# A nanobody against the TY-Chap N-terminal domain

The target is the TY-Chap N-terminal domain-containing protein from Actinomyces.

Target sequence: MTSPSSDLPRLDEVVDLGSWSRFQPTLARFLDDAPSHLGNLTILLTAPAPVVTPQSLHQRWGLRSLLRRGPALAASQEVPGVVLTTRADGVEVDLPILDAAGAVLLAPQAQEELQALGWQQHTDVLARRLPDGASAAQAVARVLIEVLEVPHPADLDHLVTSMD

Starting nanobody, numbered sequentially along the chain: QVQLVESGGGLVQAGGTLKLSCAASGSIGRVLMMAWYRQAPGKQRELVASILLSDSPDYADSVKGRFTISKDNAENTLYLRMNSLKPEDTAVYYCKAIYWGGSEADRYWGQGTQVTVSS

Predicted structure:
Amino acid sequence: MTSPSSDLPRLDEVVDLGSWSRFQPTLARFLDDAPSHLGNLTILLTAPAPVVTPQSLHQRWGLRSLLRRGPALAASQEVPGVVLTTRADGVEVDLPILDAAGAVLLAPQAQEELQALGWQQHTDVLARRLPDGASAAQAVARVLIEVLEVPHPADLDHLVTSMD
Amino acid sequence: QVQLVESGGGLVQAGGTLKLSCAASGSIGRVLMMAWYRQAPGKQRELVASILLSDSPDYADSVKGRFTISKDNAENTLYLRMNSLKPEDTAVYYCKAIYWGGSEADRYWGQGTQVTVSS
């Protein structure tokens, strides 16, 4: 089964953005059900504002940043995001640590919080594989609320796309 | 505007090895996913392997254990190492990438590179 991108729904047509309590179960159902009709999907959710400041970088890397060789890491002006990809064996949830220019999207404290929640770092990305839509939706909602501090799901920018 | 250019194809005997490359250039945004597809004459284009931002790979059953997808983010290059090649692997191989371009995903295909495996 193939799903051209022009036939894909907008996320707010299939996931309830009215509250976190409605967001989580409706996202879970979409992740579990949609691939049978639409193929494997990739969903991008982005926070409404950057979460990194120069001070947040200094809190964890203070003296070490003075001793570093090479370019200093800068806070990104881009917003952080969560990328969900459905697969035959579950859902992968990825958070880029750096933007395309190499600036920091996730401060060290946020990276530590994600690792404590089970994300593993692979190069400049934090990744976690979940077995189904329910576990993925729970993990995503928790990250959006606790790590990215998104106040309301309606504040998210969102995109649904497909490799197929 | 992103351009994907494949290279590394050619003629090889069955059992042989090839390494394909796909170099991305232009206004490269945030990568969401990259993949290799192939199309044999008279057949539909099929997914061979894909790789996520995390470098987590996925493979078609027909190539699992023989092919390895990888990428080099610093060089904006996607690779496919193909071992134990079979005549059935003969096809034009295409690189595909999805980038986040703001409010829409931008999808790009390469022009393809021919792989021919002789028996």

Every structure and binding effect described here is predicted by computation rather than measured.

## CDR1 and the other binding loops

The thing to know about R30S/L32N/P57T is that it greatly weakens the predicted interaction with the target. In the starting design, our first baseline, CDR1 residue Arg30 forms a salt bridge with target Glu78 and a hydrogen bond to the backbone of target Val79. Binder Leu32 rests on target Val83, and the backbone of Pro57, in CDR2, hydrogen-bonds to target Arg87. The variant cannot be placed reliably on the target, and no single mutation can be blamed.

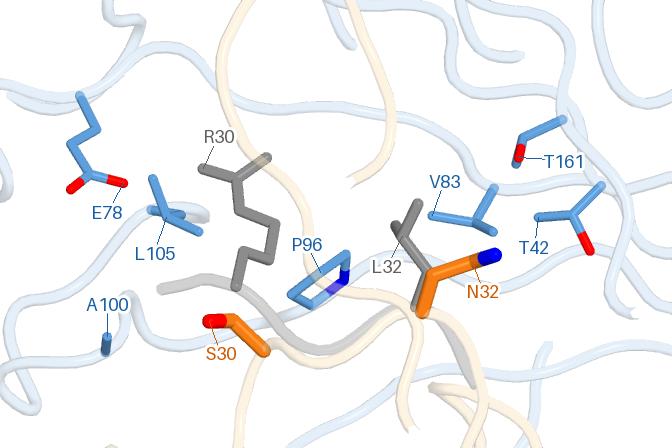
R30S and L32N laid onto the baseline pose near target Glu78, Val83 and Pro96, with old side chains gray, new ones orange and target residues blue. Throughout, dashed lines are the polar contacts of just the one model drawn; some don't hold up in repeat predictions, and the text doesn't count them.

R30S alone renders the binder far less potent in the prediction, again leaving its position uncertain. Serine is uncharged and probably too short to reach the target's Glu78 or Val79, so this mutation could by itself account for the previous result.

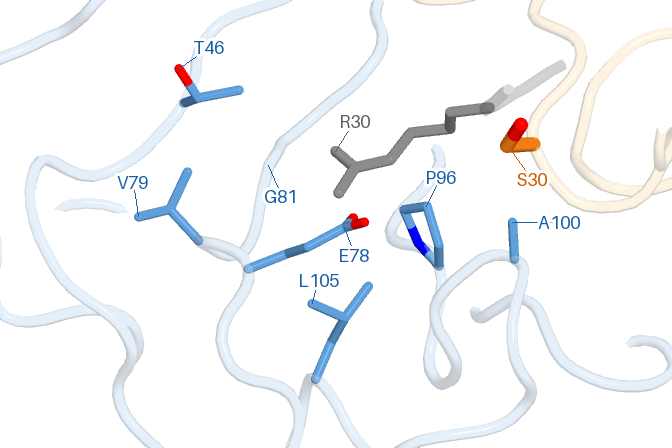
R30S laid onto the baseline pose, near target Glu78, Val79 and Pro96.

What S50G/L53W/W100N produces is much weaker predicted binding. In the baseline, CDR2 residue Ser50 has no lasting target contact, Leu53 lies against target Val83 and Val125, and Trp100 in CDR3 covers target Leu44 and Leu159. No dependable complex emerges for the variant. Crowding at position 53 and lost hydrophobic surface at position 100 are both plausible causes.

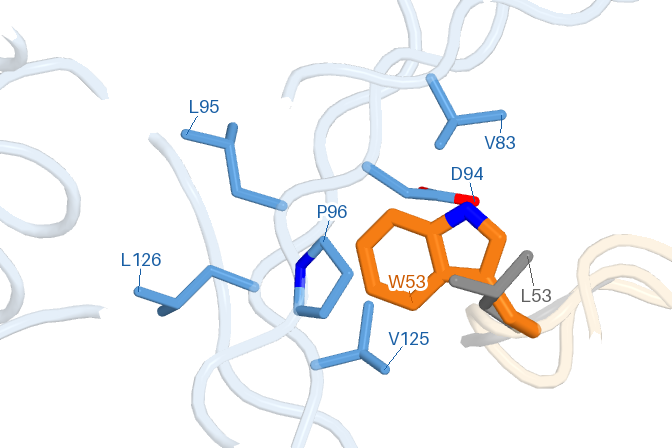
L53W laid onto the baseline pose, near target Val83, Pro96 and Val125.

## Around the target's Arg87 and Glu78

The thing to know about S54G/S56R/S103Q is that it sharply weakens the modelled interaction. In the baseline's CDR2, Ser54 hydrogen-bonds to target Glu92, and Ser56 to target Arg87, Glu92 and Arg129. Gly54 gives up its bond, while Arg56 forms salt bridges with target Glu92 and Asp94. Gln103, in CDR3, only grazes target Asp157. Binder Leu52 also loses target Glu92, and Pro57 loses its bond to target Arg87. New salt bridges need not make up for a disrupted network.

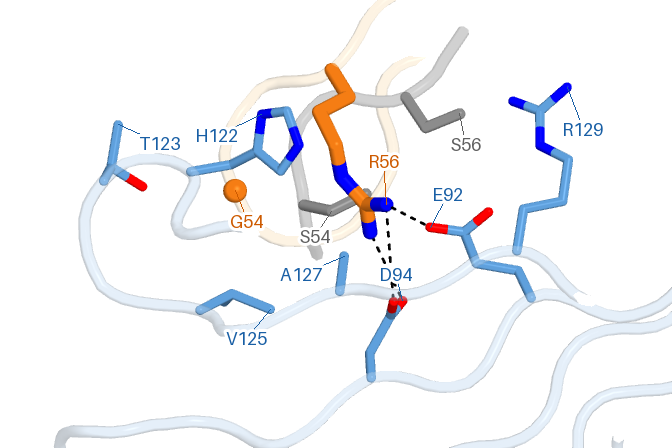
S56R and S54G beside target Glu92, Asp94, His122 and Arg129.

P57Y renders the binder much less potent, by prediction. The backbone hydrogen bond to target Arg87 disappears and the tyrosine finds no steady partner, although binder Lys96 gains a bond to the backbone of target Ser162. Tyrosine has a backbone carbonyl too, so proline's likely contribution is to hold the loop in a shape that presents it.

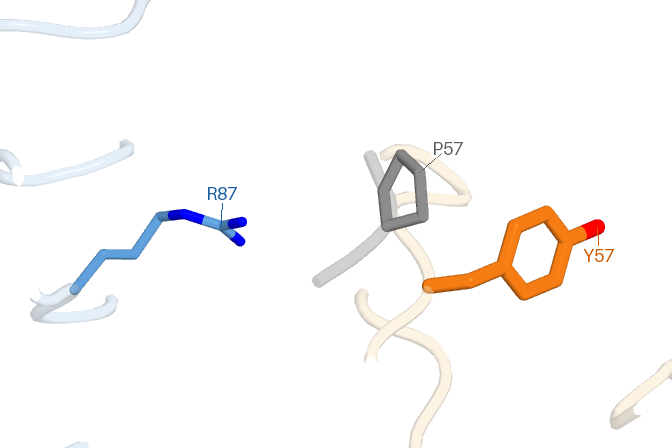
P57Y beside target Arg87.

What S56L produces is far weaker computed binding. Leucine leans on target His122 and Arg129 but lacks the hydroxyl that serine offers this charged patch. Binder Asp58 gains a salt bridge with target Arg87, and the Pro57 backbone a bond to target Arg129, yet these apparently cannot replace the serine's hydrogen bonds.

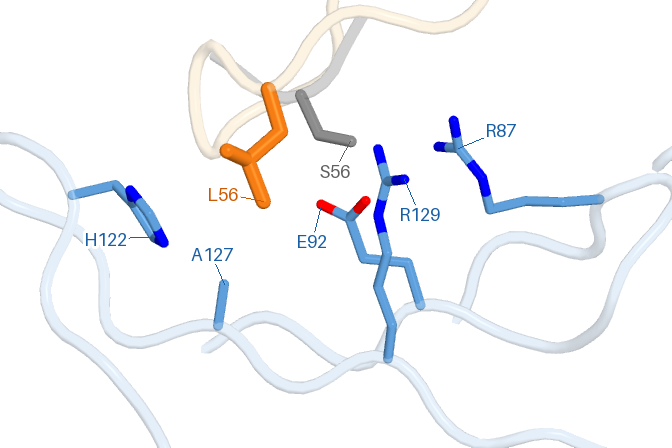
S56L among target Arg87, Glu92, His122 and Arg129.

P57W is predicted to weaken the interaction severely. Where proline bonds through its backbone to target Arg87, tryptophan leaves no trustworthy binding geometry. This agrees with the tyrosine result: a large aromatic ring seems a poor substitute for a constrained backbone.

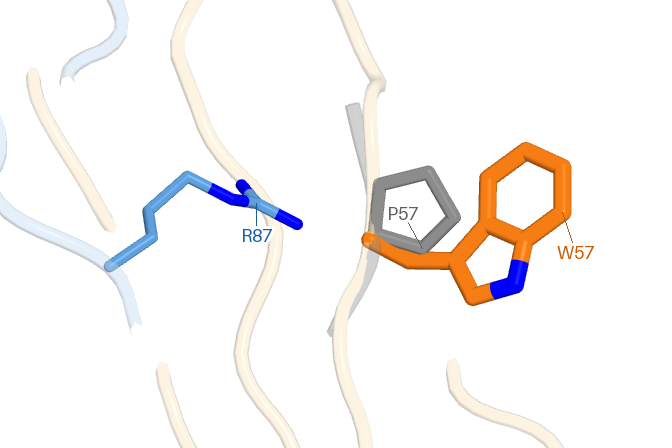
P57W beside target Arg87.

R30G, back in CDR1, renders the binder far less potent in the model. Glycine removes the side chain that reaches target Glu78 and Val79, and the binder has no settled placement. Both small replacements suggest that the position needs reach, charge or both.

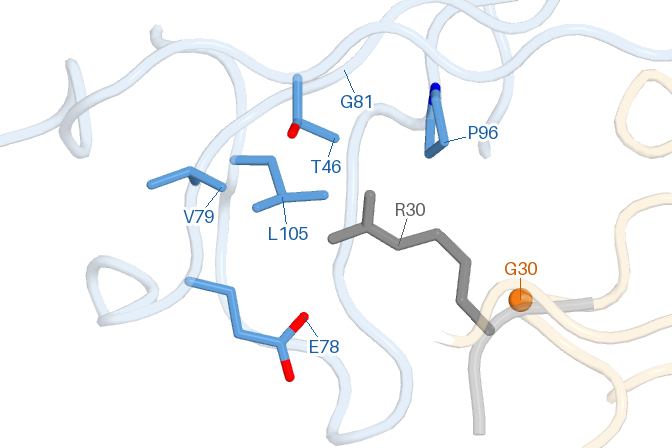
R30G laid onto the baseline pose, near target Glu78, Val79 and Pro96.

What S56V produces is much weaker predicted binding, with no reliable arrangement of the complex. Valine is nearer serine's size than leucine is, but it is branched and cannot make serine's side-chain bonds to target Arg87, Glu92 and Arg129. Being compact does not appear to be enough. The starting design remains the baseline.

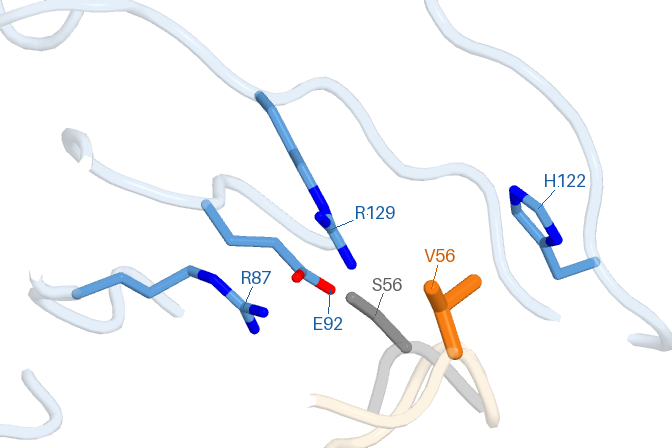
S56V among target Arg87, Glu92, His122 and Arg129.

## CDR3, its neighbors and the target's C-terminus

The thing to know about G102K is that it strengthens the predicted interaction. Neither glycine nor lysine at this CDR3 position keeps a steady contact with the target, though binder Trp100 now reaches target Val83. The effect may be indirect, through loop shape or overall charge, but the contacts do not settle it. G102K joins the baseline.

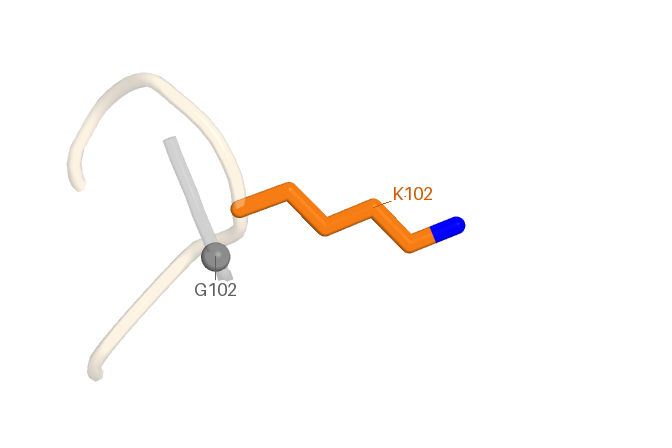
G102K, with no target residue close enough to be drawn.

R30G/L52V/S103P renders the binder much less potent, as modelled. In the updated baseline, Arg30 rests against target Pro96 instead of pairing with Glu78, Leu52 contacts target Thr85 and Glu92, and Ser103 just brushes target Leu159. The variant has no dependable placement. R30G is already costly alone in the starting design, so this says little about the other two mutations. The variant is dropped.

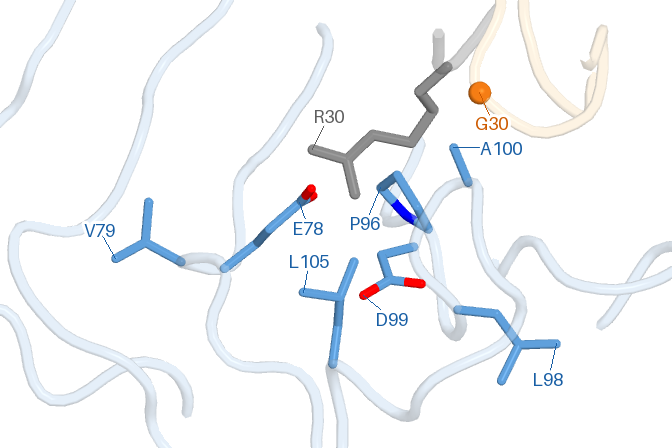
R30G laid onto the baseline pose, near target Glu78, Pro96 and Ala100.

What R107K produces is tighter predicted binding. Arg107, in CDR3, hydrogen-bonds to target Thr161 and to the backbone of target Ser162, Met163 and Asp164. Lysine keeps the bonds to Thr161 and Ser162, and the binder's framework residue Tyr37 gains packing against target Met163. The slimmer side chain may let the target's tail settle closer while retaining a positive charge beside it. R107K is carried forward.

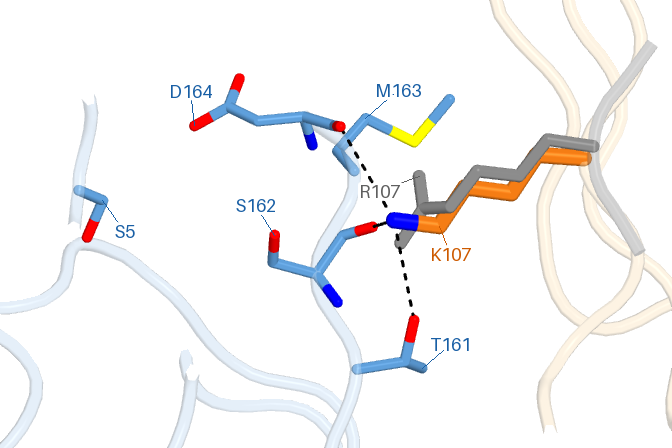
R107K beside target Ser5 and Thr161 through Asp164.

## CDR2 against the target's strands

The thing to know about S56E is that it greatly weakens the computed interaction. Glutamate might seem suited to target Arg87 and Arg129, but it makes only glancing contact with them and with Glu92, where serine forms hydrogen bonds. Binder Leu53 also loses target Asp94, and Ala105 loses target Thr161. The extra length and the like charge of Glu92 probably both count against it. All the replacements at position 56 point to a need for a small hydroxyl-bearing residue.

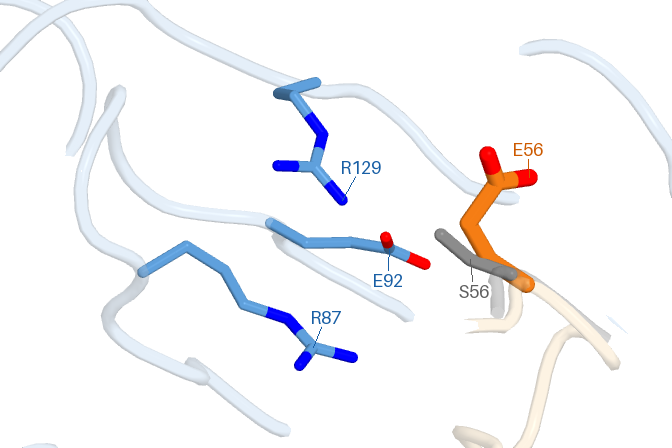
S56E among target Arg87, Glu92 and Arg129.

L52V renders the binder far less potent in the prediction. Leucine spans target Thr85, Arg87 and Glu92, whereas the shorter valine reaches only Thr85. Binder Leu53, Asp58 and Ala105 lose contacts with target Val83, Arg87 and Thr161 respectively, although Trp100 gains target Thr46. Even charged side chains have carbon stems to pack against, and leucine appears to have the length to use them. Both serine and leucine stay in the baseline.

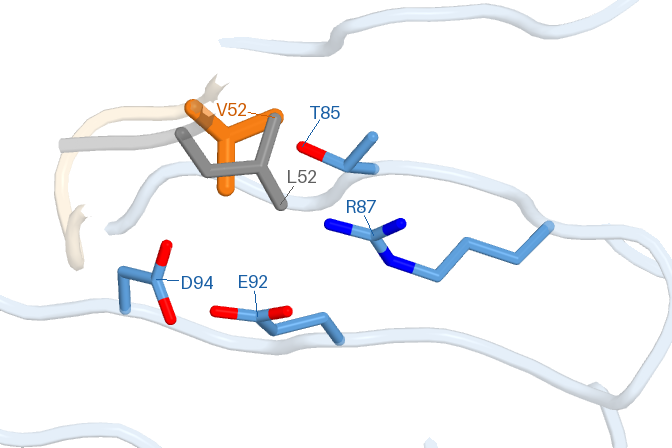
L52V beside target Thr85, Arg87, Glu92 and Asp94.

## Along the target's Leu159, Thr161 and Met163

What I98L/G101R/S103T, all in CDR3, produces is tighter modelled binding. Leu98 keeps isoleucine's contact with target Met163 and adds Thr161. Arg101, like the glycine before it, has no steady partner, and Thr103 skims target Leu159 much as serine does. Binder Trp100 trades target Gly81 for Thr46, Lys107 trades its bond to target Thr161 for packing against Met163, and Ser56 loses its bond to target Arg129. A closer fit around Leu98 is plausible, but none of the mutations is tested alone. All three enter the baseline.

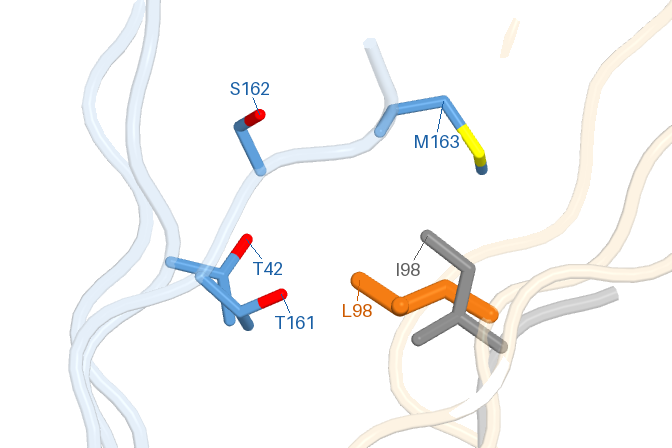
I98L beside target Thr42, Thr161, Ser162 and Met163.

E104D leaves the predicted interaction about where it is. Glu104, in CDR3, only brushes target Leu159, and aspartate brushes Leu44 as well. Small gains elsewhere, such as binder Leu98 meeting target Thr42, come with losses for binder Ala105 and Lys107 along the target's tail. This peripheral position seems to accept either acid, and the baseline keeps glutamate.

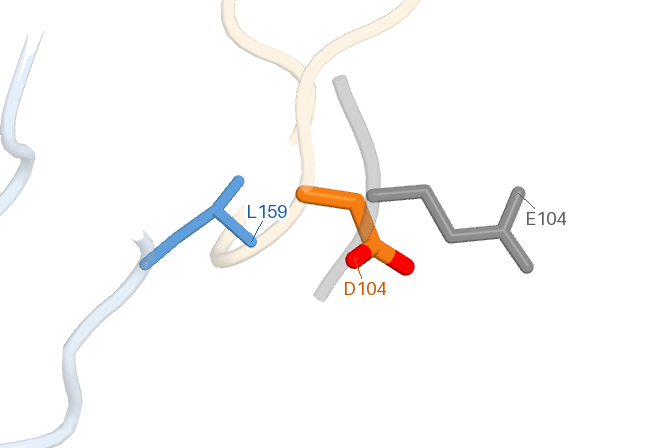
E104D near target Leu159.

A105P renders the binder less potent in the model, though the drop is not severe. Ala105, in CDR3, sits against target Thr161, while proline makes only slight contact with Thr161 and Leu159. Binder Ser56 regains its bond to target Arg129, but the variant still falls short. Proline's ring may bend this stretch away from a snug fit, so alanine stays.

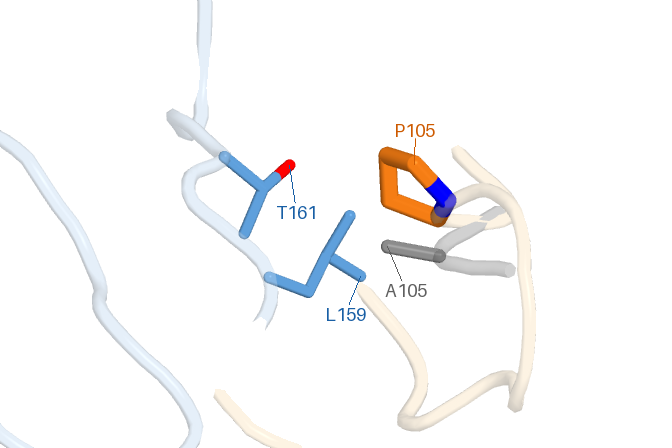
A105P beside target Leu159 and Thr161.

What M33V/P57T/A105P produces is much weaker predicted binding. Val33, in CDR1, still touches target Met163 as methionine does, and Pro105 lies against target Leu159 instead of Thr161. Thr57 loses proline's backbone bond to target Arg87, and the Ser56 backbone loses its own. Binder Leu53 and Lys107 also shed contacts, while Leu98 gains target Thr42. The drop exceeds that of A105P alone. Disruption of CDR2 would fit the other substitutions at position 57, but M33V cannot be cleared. The baseline is unchanged.

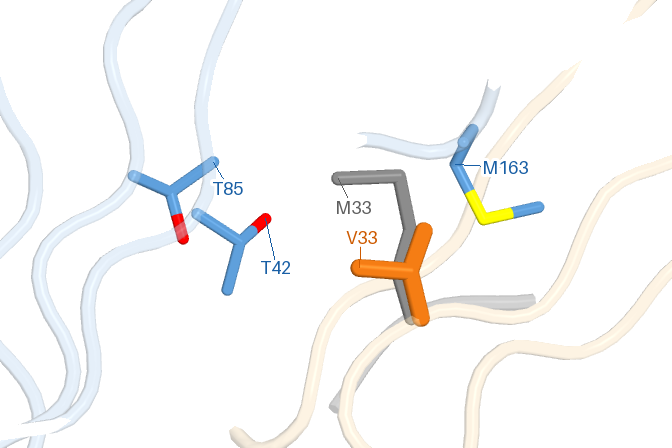
M33V beside target Thr42, Thr85 and Met163.

## The whole interface

The best design carries I98L/G101R/G102K/S103T/R107K, all in CDR3. It is predicted to bind far better than the starting design, and its interface is modelled with confidence.

Final sequence: QVQLVESGGGLVQAGGTLKLSCAASGSIGRVLMMAWYRQAPGKQRELVASILLSDSPDYADSVKGRFTISKDNAENTLYLRMNSLKPEDTAVYYCKALYWRKTEADKYWGQGTQVTVSS

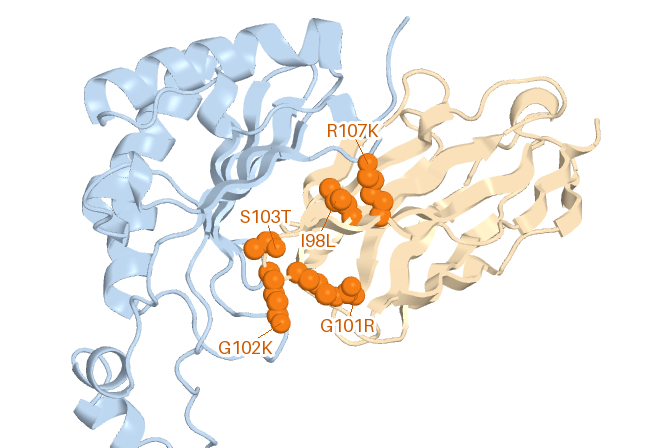
The final complex, with the target pale blue, the binder pale orange and the side chains that differ from the start as orange spheres.

At the target's charged patch of Arg87 and Glu92, the predictions favor keeping CDR2 intact: leucine at 52 for reach, serine at 56 for close hydrogen bonds, and proline at 57, probably for backbone shape. Ser54 and Leu53 support this region, although neither is varied alone. In CDR1, the predictions favor arginine at 30, which ends up against target Pro96, beside Leu32 on target Val83.

Along the target's C-terminal end, the favored design surrounds Met163 with binder Met33, Tyr37, Lys96, Leu98 and Lys107. Lysine is preferred to arginine at 107, and alanine to proline at 105 against target Thr161. Binder Trp100 supplies a broad aromatic surface for target Leu44 and Thr46. Positions 101 to 104 touch the target little and accept some change, with lysine at 102 helping for reasons the contacts leave open.

The predictions argue against shrinking binder residues 30 or 52, putting a larger, hydrophobic or charged side chain at 56, and replacing Pro57, even when a substitution brings new contacts with it.